A minibinder for an anti-sigma factor antagonist

The target is an anti-sigma factor antagonist from Chloroflexota.

Target sequence: MELQTKQLNPQAVLIRINGRFDAAVVEQVKRVWIEDETIHFVVADLSETTFIDSIGLATLVSGLKSTRQRGGELILLKPTEPVKVILELTRMNMVFKMAATLDEVEALTKAS

Starting binder sequence: SSSLFDEIIELFRRTMSPRRFRRFERQLDRIQSRSASSSESDDDDEDDVEAFKLILEALFEVL

This is the structural model for those sequences.
Amino acid sequence: MELQTKQLNPQAVLIRINGRFDAAVVEQVKRVWIEDETIHFVVADLSETTFIDSIGLATLVSGLKSTRQRGGELILLKPTEPVKVILELTRMNMVFKMAATLDEVEALTKAS
Amino acid sequence: SSSLFDEIIELFRRTMSPRRFRRFERQLDRIQSRSASSSESDDDDEDDVEAFKLILEALFEVL
């Protein structure tokens, strides 16, 4: 299990979750937007995510709420096929903004 | 008011069969009733994660 972060701009952070997105990483993921109110955009890079459970999904929804309250968004980047299936079953593919490339993400996370 | 949670539950209502959505509602009510008796917590942000986790657990019961 591994979590990596990258500042995309002063208001946007990319979080990459390698492996399982479950209770083991939830507190680290939440801290990205809870401990820094300047973060208005969060990109969850799911390109190496092999599994997500209910607490992982709930964490992403909580992040979406926080970023939208700040005038931003939470964006899912490149979910794997197993994760896509879970997103579709839970209708979360209809809730989150989705991106296939980093260029799309950079366009979506620009503050105006 | 938690309009995002309301939007998500409305999405479930629109995209599930009426029978499955009523089962989801019953499961959610059951799960939330068991949880409601314990909390007067000090962390509002953690309450949002736990609240939506219960919603998803109810959903998984009916998929």

All structures and binding effects described here are computed predictions, not experimental measurements.

The first variant changes binder serine 2 to aspartate, valine 49 to isoleucine, phenylalanine 52 to tyrosine and leucine 59 to valine, for a predicted gain in binding. Ser2 has no lasting partner, whereas Asp2 forms a salt bridge with target Lys65. Ile49 trades target Ala58 for Ser62, Tyr52 trades target Met92 for Ser62, and Val59 stays against target Thr90. The new charge pair and the more polar ring beside a serine may both help, but their effects cannot be separated. This variant becomes the template, the design on which further replacements are made and judged.

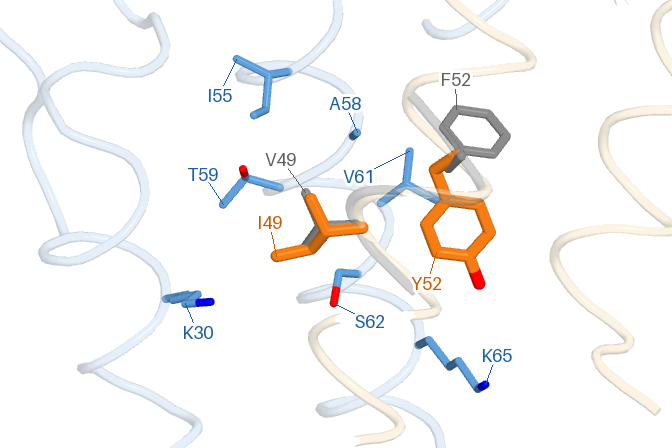
Valine 49 to isoleucine and phenylalanine 52 to tyrosine near target Ala58, Val61 and Ser62, with old side chains gray, new ones orange and target residues blue. Dashes in these pictures mark polar contacts in a single prediction; a bond that most other predictions lack is treated as absent in the text.

Changing aspartate 2 to glutamate, leucine 4 to glutamate, leucine 11 to aspartate and aspartate 45 to threonine is predicted to strongly disfavor complex formation. Glu2 loses the bridge to target Lys65, and Glu4 gives up leucine's packing against target Val61, Leu64 and Lys65. Asp11 pairs with target Arg91 but leaves Met94, Thr45 leaves target Ile34, and the binder shifts position. Carboxylates are probably poor substitutes for leucines that cover nonpolar surface. The template is retained.

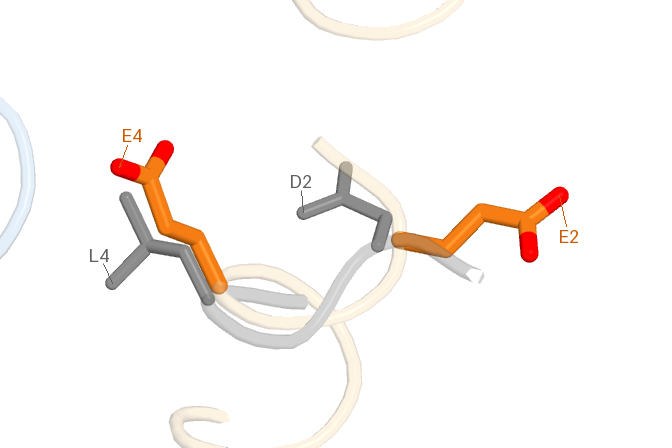
Leucine 4 to glutamate and aspartate 2 to glutamate, with the template superimposed on the variant's pose and no target residue near enough to draw.

When it comes to tyrosine 52 to phenylalanine with phenylalanine 60 to leucine, modelled binding gets worse. Phe52 keeps the same target partners, though without a hydroxyl. Phe60 spans target Ser54, Leu57, Ile86 and Thr90, while the smaller Leu60 reaches only Thr90. Either loss could contribute, and neither replacement is kept.

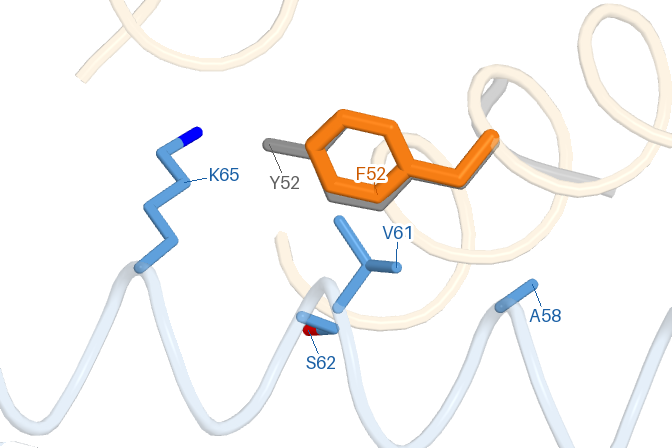
Tyrosine 52 to phenylalanine beside target Ala58, Val61, Ser62 and Lys65.

With leucine 4 to valine, leucine 11 to isoleucine, glutamate 46 to aspartate and lysine 53 to alanine, predicted affinity stays about where it was. Val4 loses target Val61 and Ala53 only grazes target Ile55, but Ile11 adds target Val95, and binder Ile8 gains nonpolar contacts. Asp46 preserves the salt bridge to target Lys30. The packing gains and losses seem to balance, and the template stands.

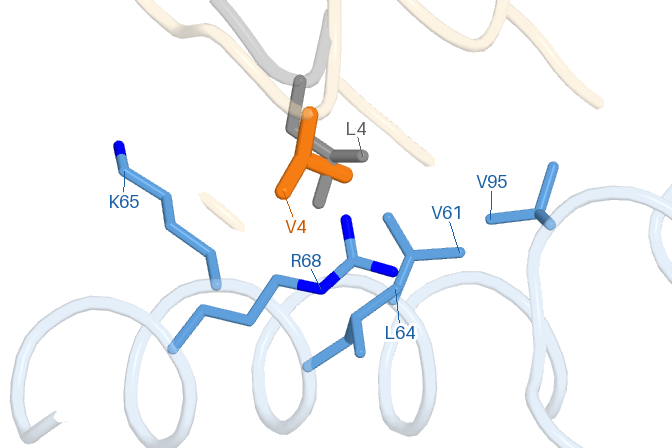
Leucine 4 to valine near target Val61, Leu64 and Lys65.

Changing leucine 11 to tryptophan, phenylalanine 12 to tyrosine, aspartate 48 to lysine and leucine 56 to arginine is a large predicted loss for binding. The variant cannot be placed reliably, so only the old contacts offer clues. Lys48 would put a positive charge beside target Lys65, and Arg56 would bring a charge to the largely nonpolar patch around target Leu57, Ala58 and Met92. The variant is set aside.

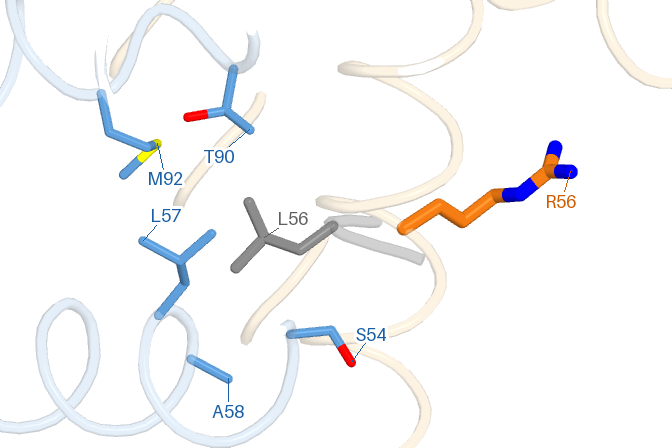
Leucine 56 to arginine with target Ser54, Leu57, Ala58, Thr90 and Met92.

The combination of glutamate 7 to aspartate, leucine 11 to tyrosine, tyrosine 52 to glutamate and phenylalanine 60 to methionine is expected to strongly disfavor complex formation. Its bound geometry is uncertain. Plausibly, the shorter Asp7 struggles to maintain the bridge to target Arg68, and Glu52 cannot replace a ring lying against target Ala58 and Val61. The template is unchanged.

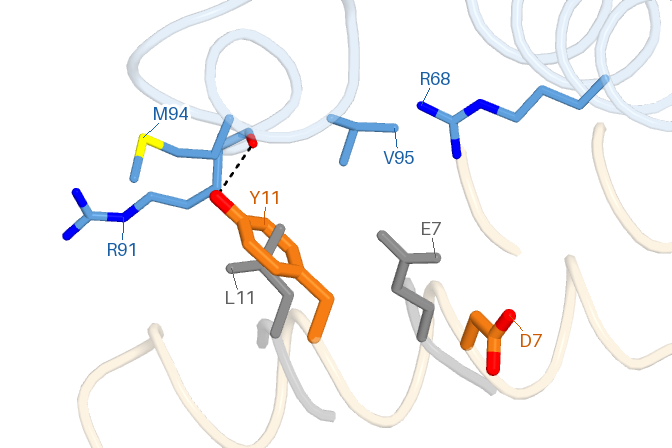
Leucine 11 to tyrosine and glutamate 7 to aspartate with target Arg68, Arg91, Met94 and Val95.

For leucine 11 to arginine, lysine 53 to tyrosine and phenylalanine 60 to leucine, computed binding gets much worse. No trustworthy arrangement of the complex emerges. In the template, Leu11 rests against target Arg91 and Met94, so an arginine here might exchange packing for repulsion, although the other replacements may share the cost. None is carried forward.

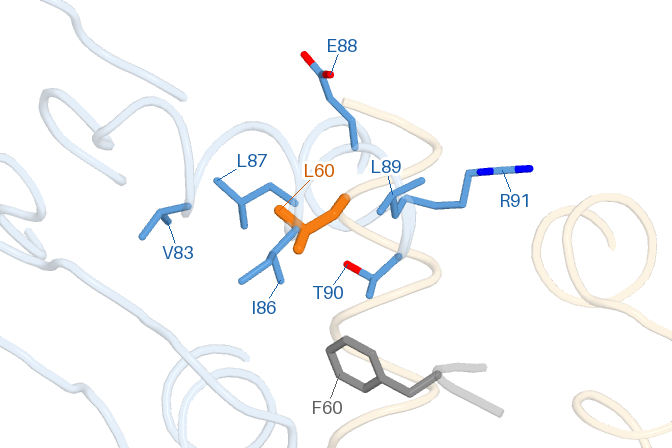
Phenylalanine 60 to leucine near target Ile86, Leu89 and Thr90, with the variant superimposed on the template's pose.

With leucine 56 to methionine, valine 59 to threonine, phenylalanine 60 to leucine and leucine 63 to tyrosine, predicted affinity falls sharply. Met56 exchanges target Ala58 for Thr90, Leu60 retains only target Thr90, and Thr59 brings a polar group to that same neighbor. Tyr63 adds a hydrogen bond to target Arg91, which apparently cannot offset the altered packing. The template stays.

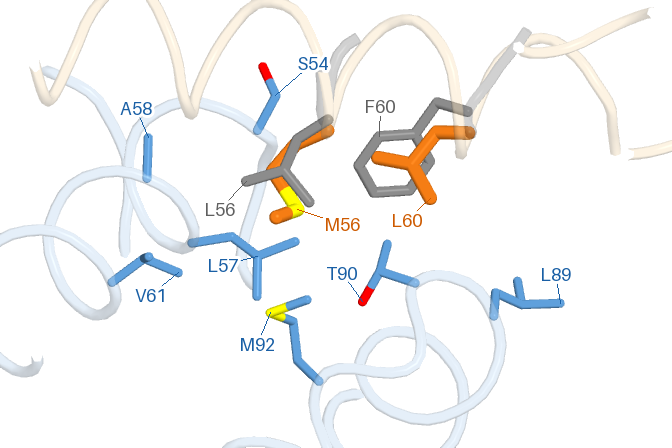
Leucine 56 to methionine and phenylalanine 60 to leucine near target Ser54, Leu57, Ala58 and Thr90.

Changing phenylalanine 12 to tyrosine and isoleucine 31 to leucine is a predicted gain for binding. Phe12 lies against target Arg91 and Met92; Tyr12 lies against target Thr90 and Arg91 and forms a hydrogen bond to the Thr90 backbone. Binder position 31 has no persistent target contact before or after, so the added hydroxyl is the likelier cause, though it is not tested alone. Both replacements enter the template.

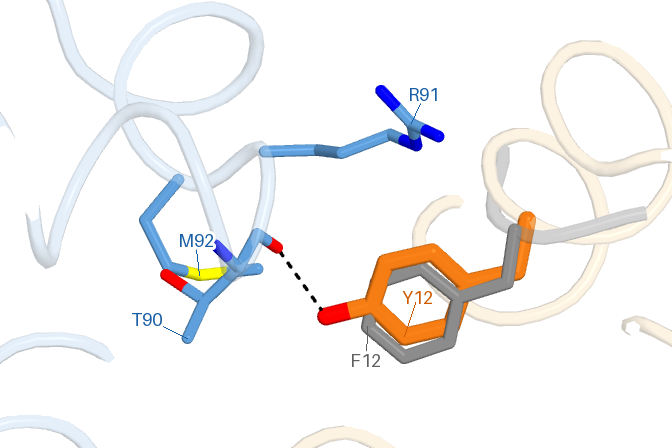
Phenylalanine 12 to tyrosine beside target Thr90, Arg91 and Met92.

Together, glutamate 46 to aspartate, valine 59 to proline and phenylalanine 60 to leucine are predicted to strongly disfavor complex formation. Asp46 still pairs with target Lys30, and Leu60 exchanges target Leu57 for Leu89. Pro59 merely brushes target Thr90, where valine packs. Because proline lacks a backbone amide hydrogen, it may also disturb the end of the binder's third helix. The variant is dropped.

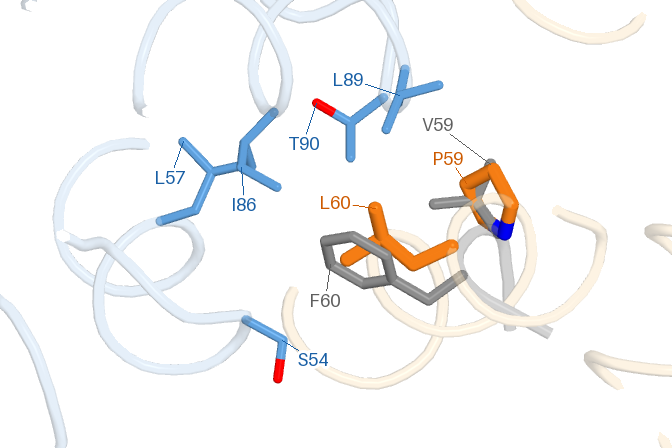
Phenylalanine 60 to leucine and valine 59 to proline near target Leu57, Leu89 and Thr90.

As for aspartate 48 to tyrosine with lysine 53 to proline, modelled binding gets worse. Tyr48 forfeits the salt bridge to target Lys65 and finds no stable partner, while Pro53 contacts target Ala58 in place of Ile55. The missing charge pair and a proline within a helix are both plausible costs. The template is retained.

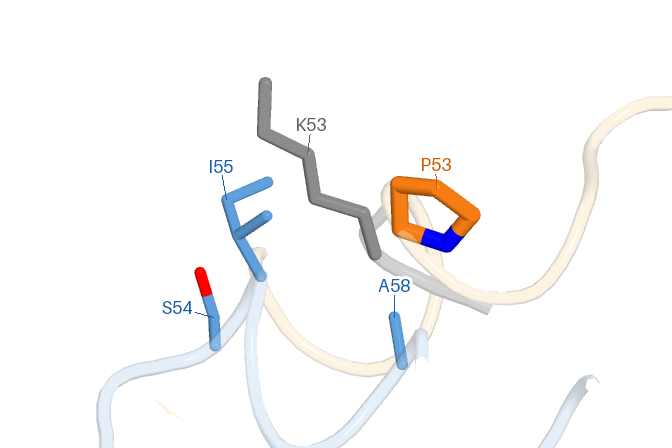
Lysine 53 to proline beside target Ser54, Ile55 and Ala58.

With aspartate 48 to glutamate, lysine 53 to leucine, valine 59 to methionine and phenylalanine 60 to valine, computed affinity falls steeply. Glu48 keeps its salt bridge and adds a hydrogen bond to target Ser62, while Leu53 and Met59 gain target Ser54 and Arg91, respectively. However, Val60 loses target Leu57 and scarcely reaches Thr90, and binder Tyr12 and Leu56 also stop packing against that threonine. Poorer coverage there may outweigh the additions, and the variant is discarded.

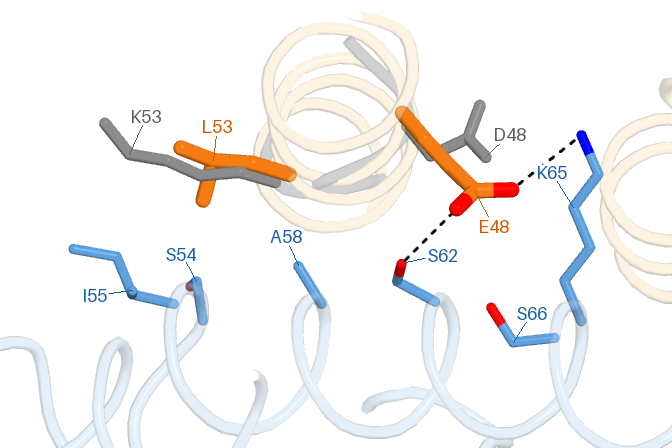
Aspartate 48 to glutamate and lysine 53 to leucine near target Ser54, Ile55, Ser62 and Lys65.

Changing aspartate 2 to asparagine, serine 39 to alanine, aspartate 45 to asparagine and glutamate 57 to aspartate is essentially a non-event for predicted binding. Asn2 loses the bridge to target Lys65, Asn45 leaves target Ile34, and position 39 remains without a partner. Asp57 gains a hydrogen bond to target Ser54. Either this compensates or the lost contacts matter little. The template stands.

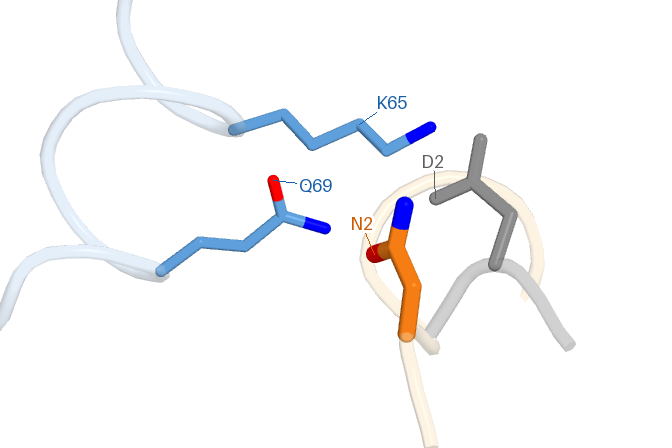
Aspartate 2 to asparagine near target Lys65 and Gln69.

The combination of serine 3 to proline, glutamate 46 to aspartate and aspartate 47 to arginine is expected to favor complex formation. The contacts do not readily explain this. Neither position 3 nor 47 engages the target before or after, and Asp46, like glutamate, pairs with target Lys30 while lying near the like-charged Glu27. Elsewhere, binder Lys53 gains target Ser54. Effects within the binder are possible, since proline often suits the start of a helix and arginine may ease repulsion in an acidic stretch. This variant becomes the template.

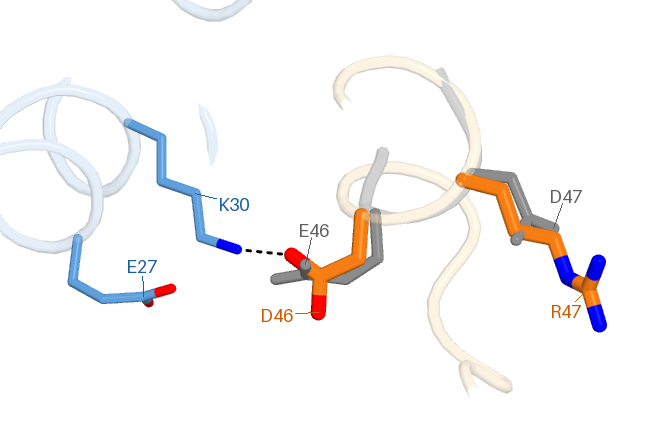
Glutamate 46 to aspartate and aspartate 47 to arginine with target Glu27 and Lys30.

When it comes to isoleucine 55 to leucine with leucine 63 to glutamine, modelled binding stays roughly level. Binder position 55 has no regular target partner in either form, and Gln63 only skims target Leu89, against which leucine packs. That terminal contact appears to contribute little. The template is unchanged.

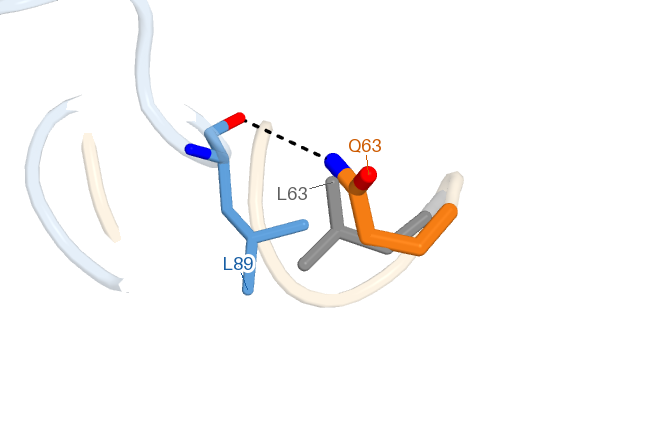
Leucine 63 to glutamine beside target Leu89.

With phenylalanine 60 to leucine and leucine 63 to glutamine, predicted affinity remains about the same. Both new side chains touch target Leu89, and Leu60 keeps target Thr90. In this template Phe60 contacts only that threonine, so the ring may have little to lose. Earlier losses involving Leu60 may therefore reflect a different template or the accompanying replacements. Neither change is adopted.

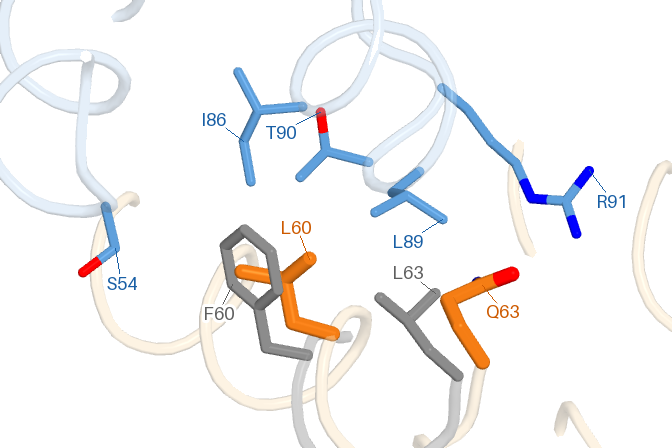
Phenylalanine 60 to leucine and leucine 63 to glutamine near target Ile86, Leu89 and Thr90.

The best design overall is the template carrying Asp2, Pro3, Tyr12, Leu31, Asp46, Arg47, Ile49, Tyr52 and Val59. Its predicted binding is far better than that of the starting binder, and its interface is modelled with confidence.

Final binder sequence: SDPLFDEIIELYRRTMSPRRFRRFERQLDRLQSRSASSSESDDDDDRDIEAYKLILEAVFEVL

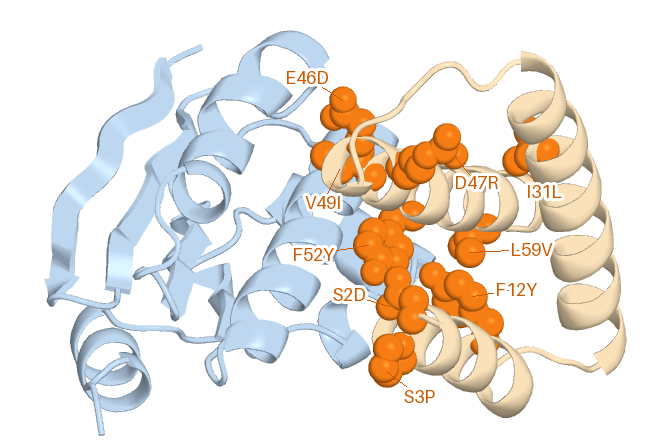
The final complex, with the target pale blue, the binder pale orange and side chains that differ from the start shown as orange spheres.

The predictions favor a binder that lays nonpolar side chains from two helices against this target. On the first helix, Leu4 covers target Val61 and Leu64, Ile8 meets target Met92, and Leu11 meets target Arg91 and Met94. Similar aliphatic residues appear tolerated at positions 4 and 11. On the third helix, Ile49 and Tyr52 lie around target Ser62, Leu56 covers target Leu57, Ala58 and Met92, and Val59 and Phe60 meet target Thr90, with leucine an apparent alternative at position 60 in the final design.

The favored polar contacts are hydrogen bonds from Tyr12 to the target's Thr90 backbone and from Thr15 to target Arg91, together with acidic side chains facing the target's positive charges: Asp48 and the seemingly dispensable Asp2 at Lys65, Glu7 at Arg68, and Asp46 at Lys30. Since the replacements come in groups, the cautions are inferences. The predictions argue against charges at binder positions 4, 11, 52 and 56, loss of the acid at 48, proline within the third helix, and extra contacts gained at the expense of packing around target Thr90.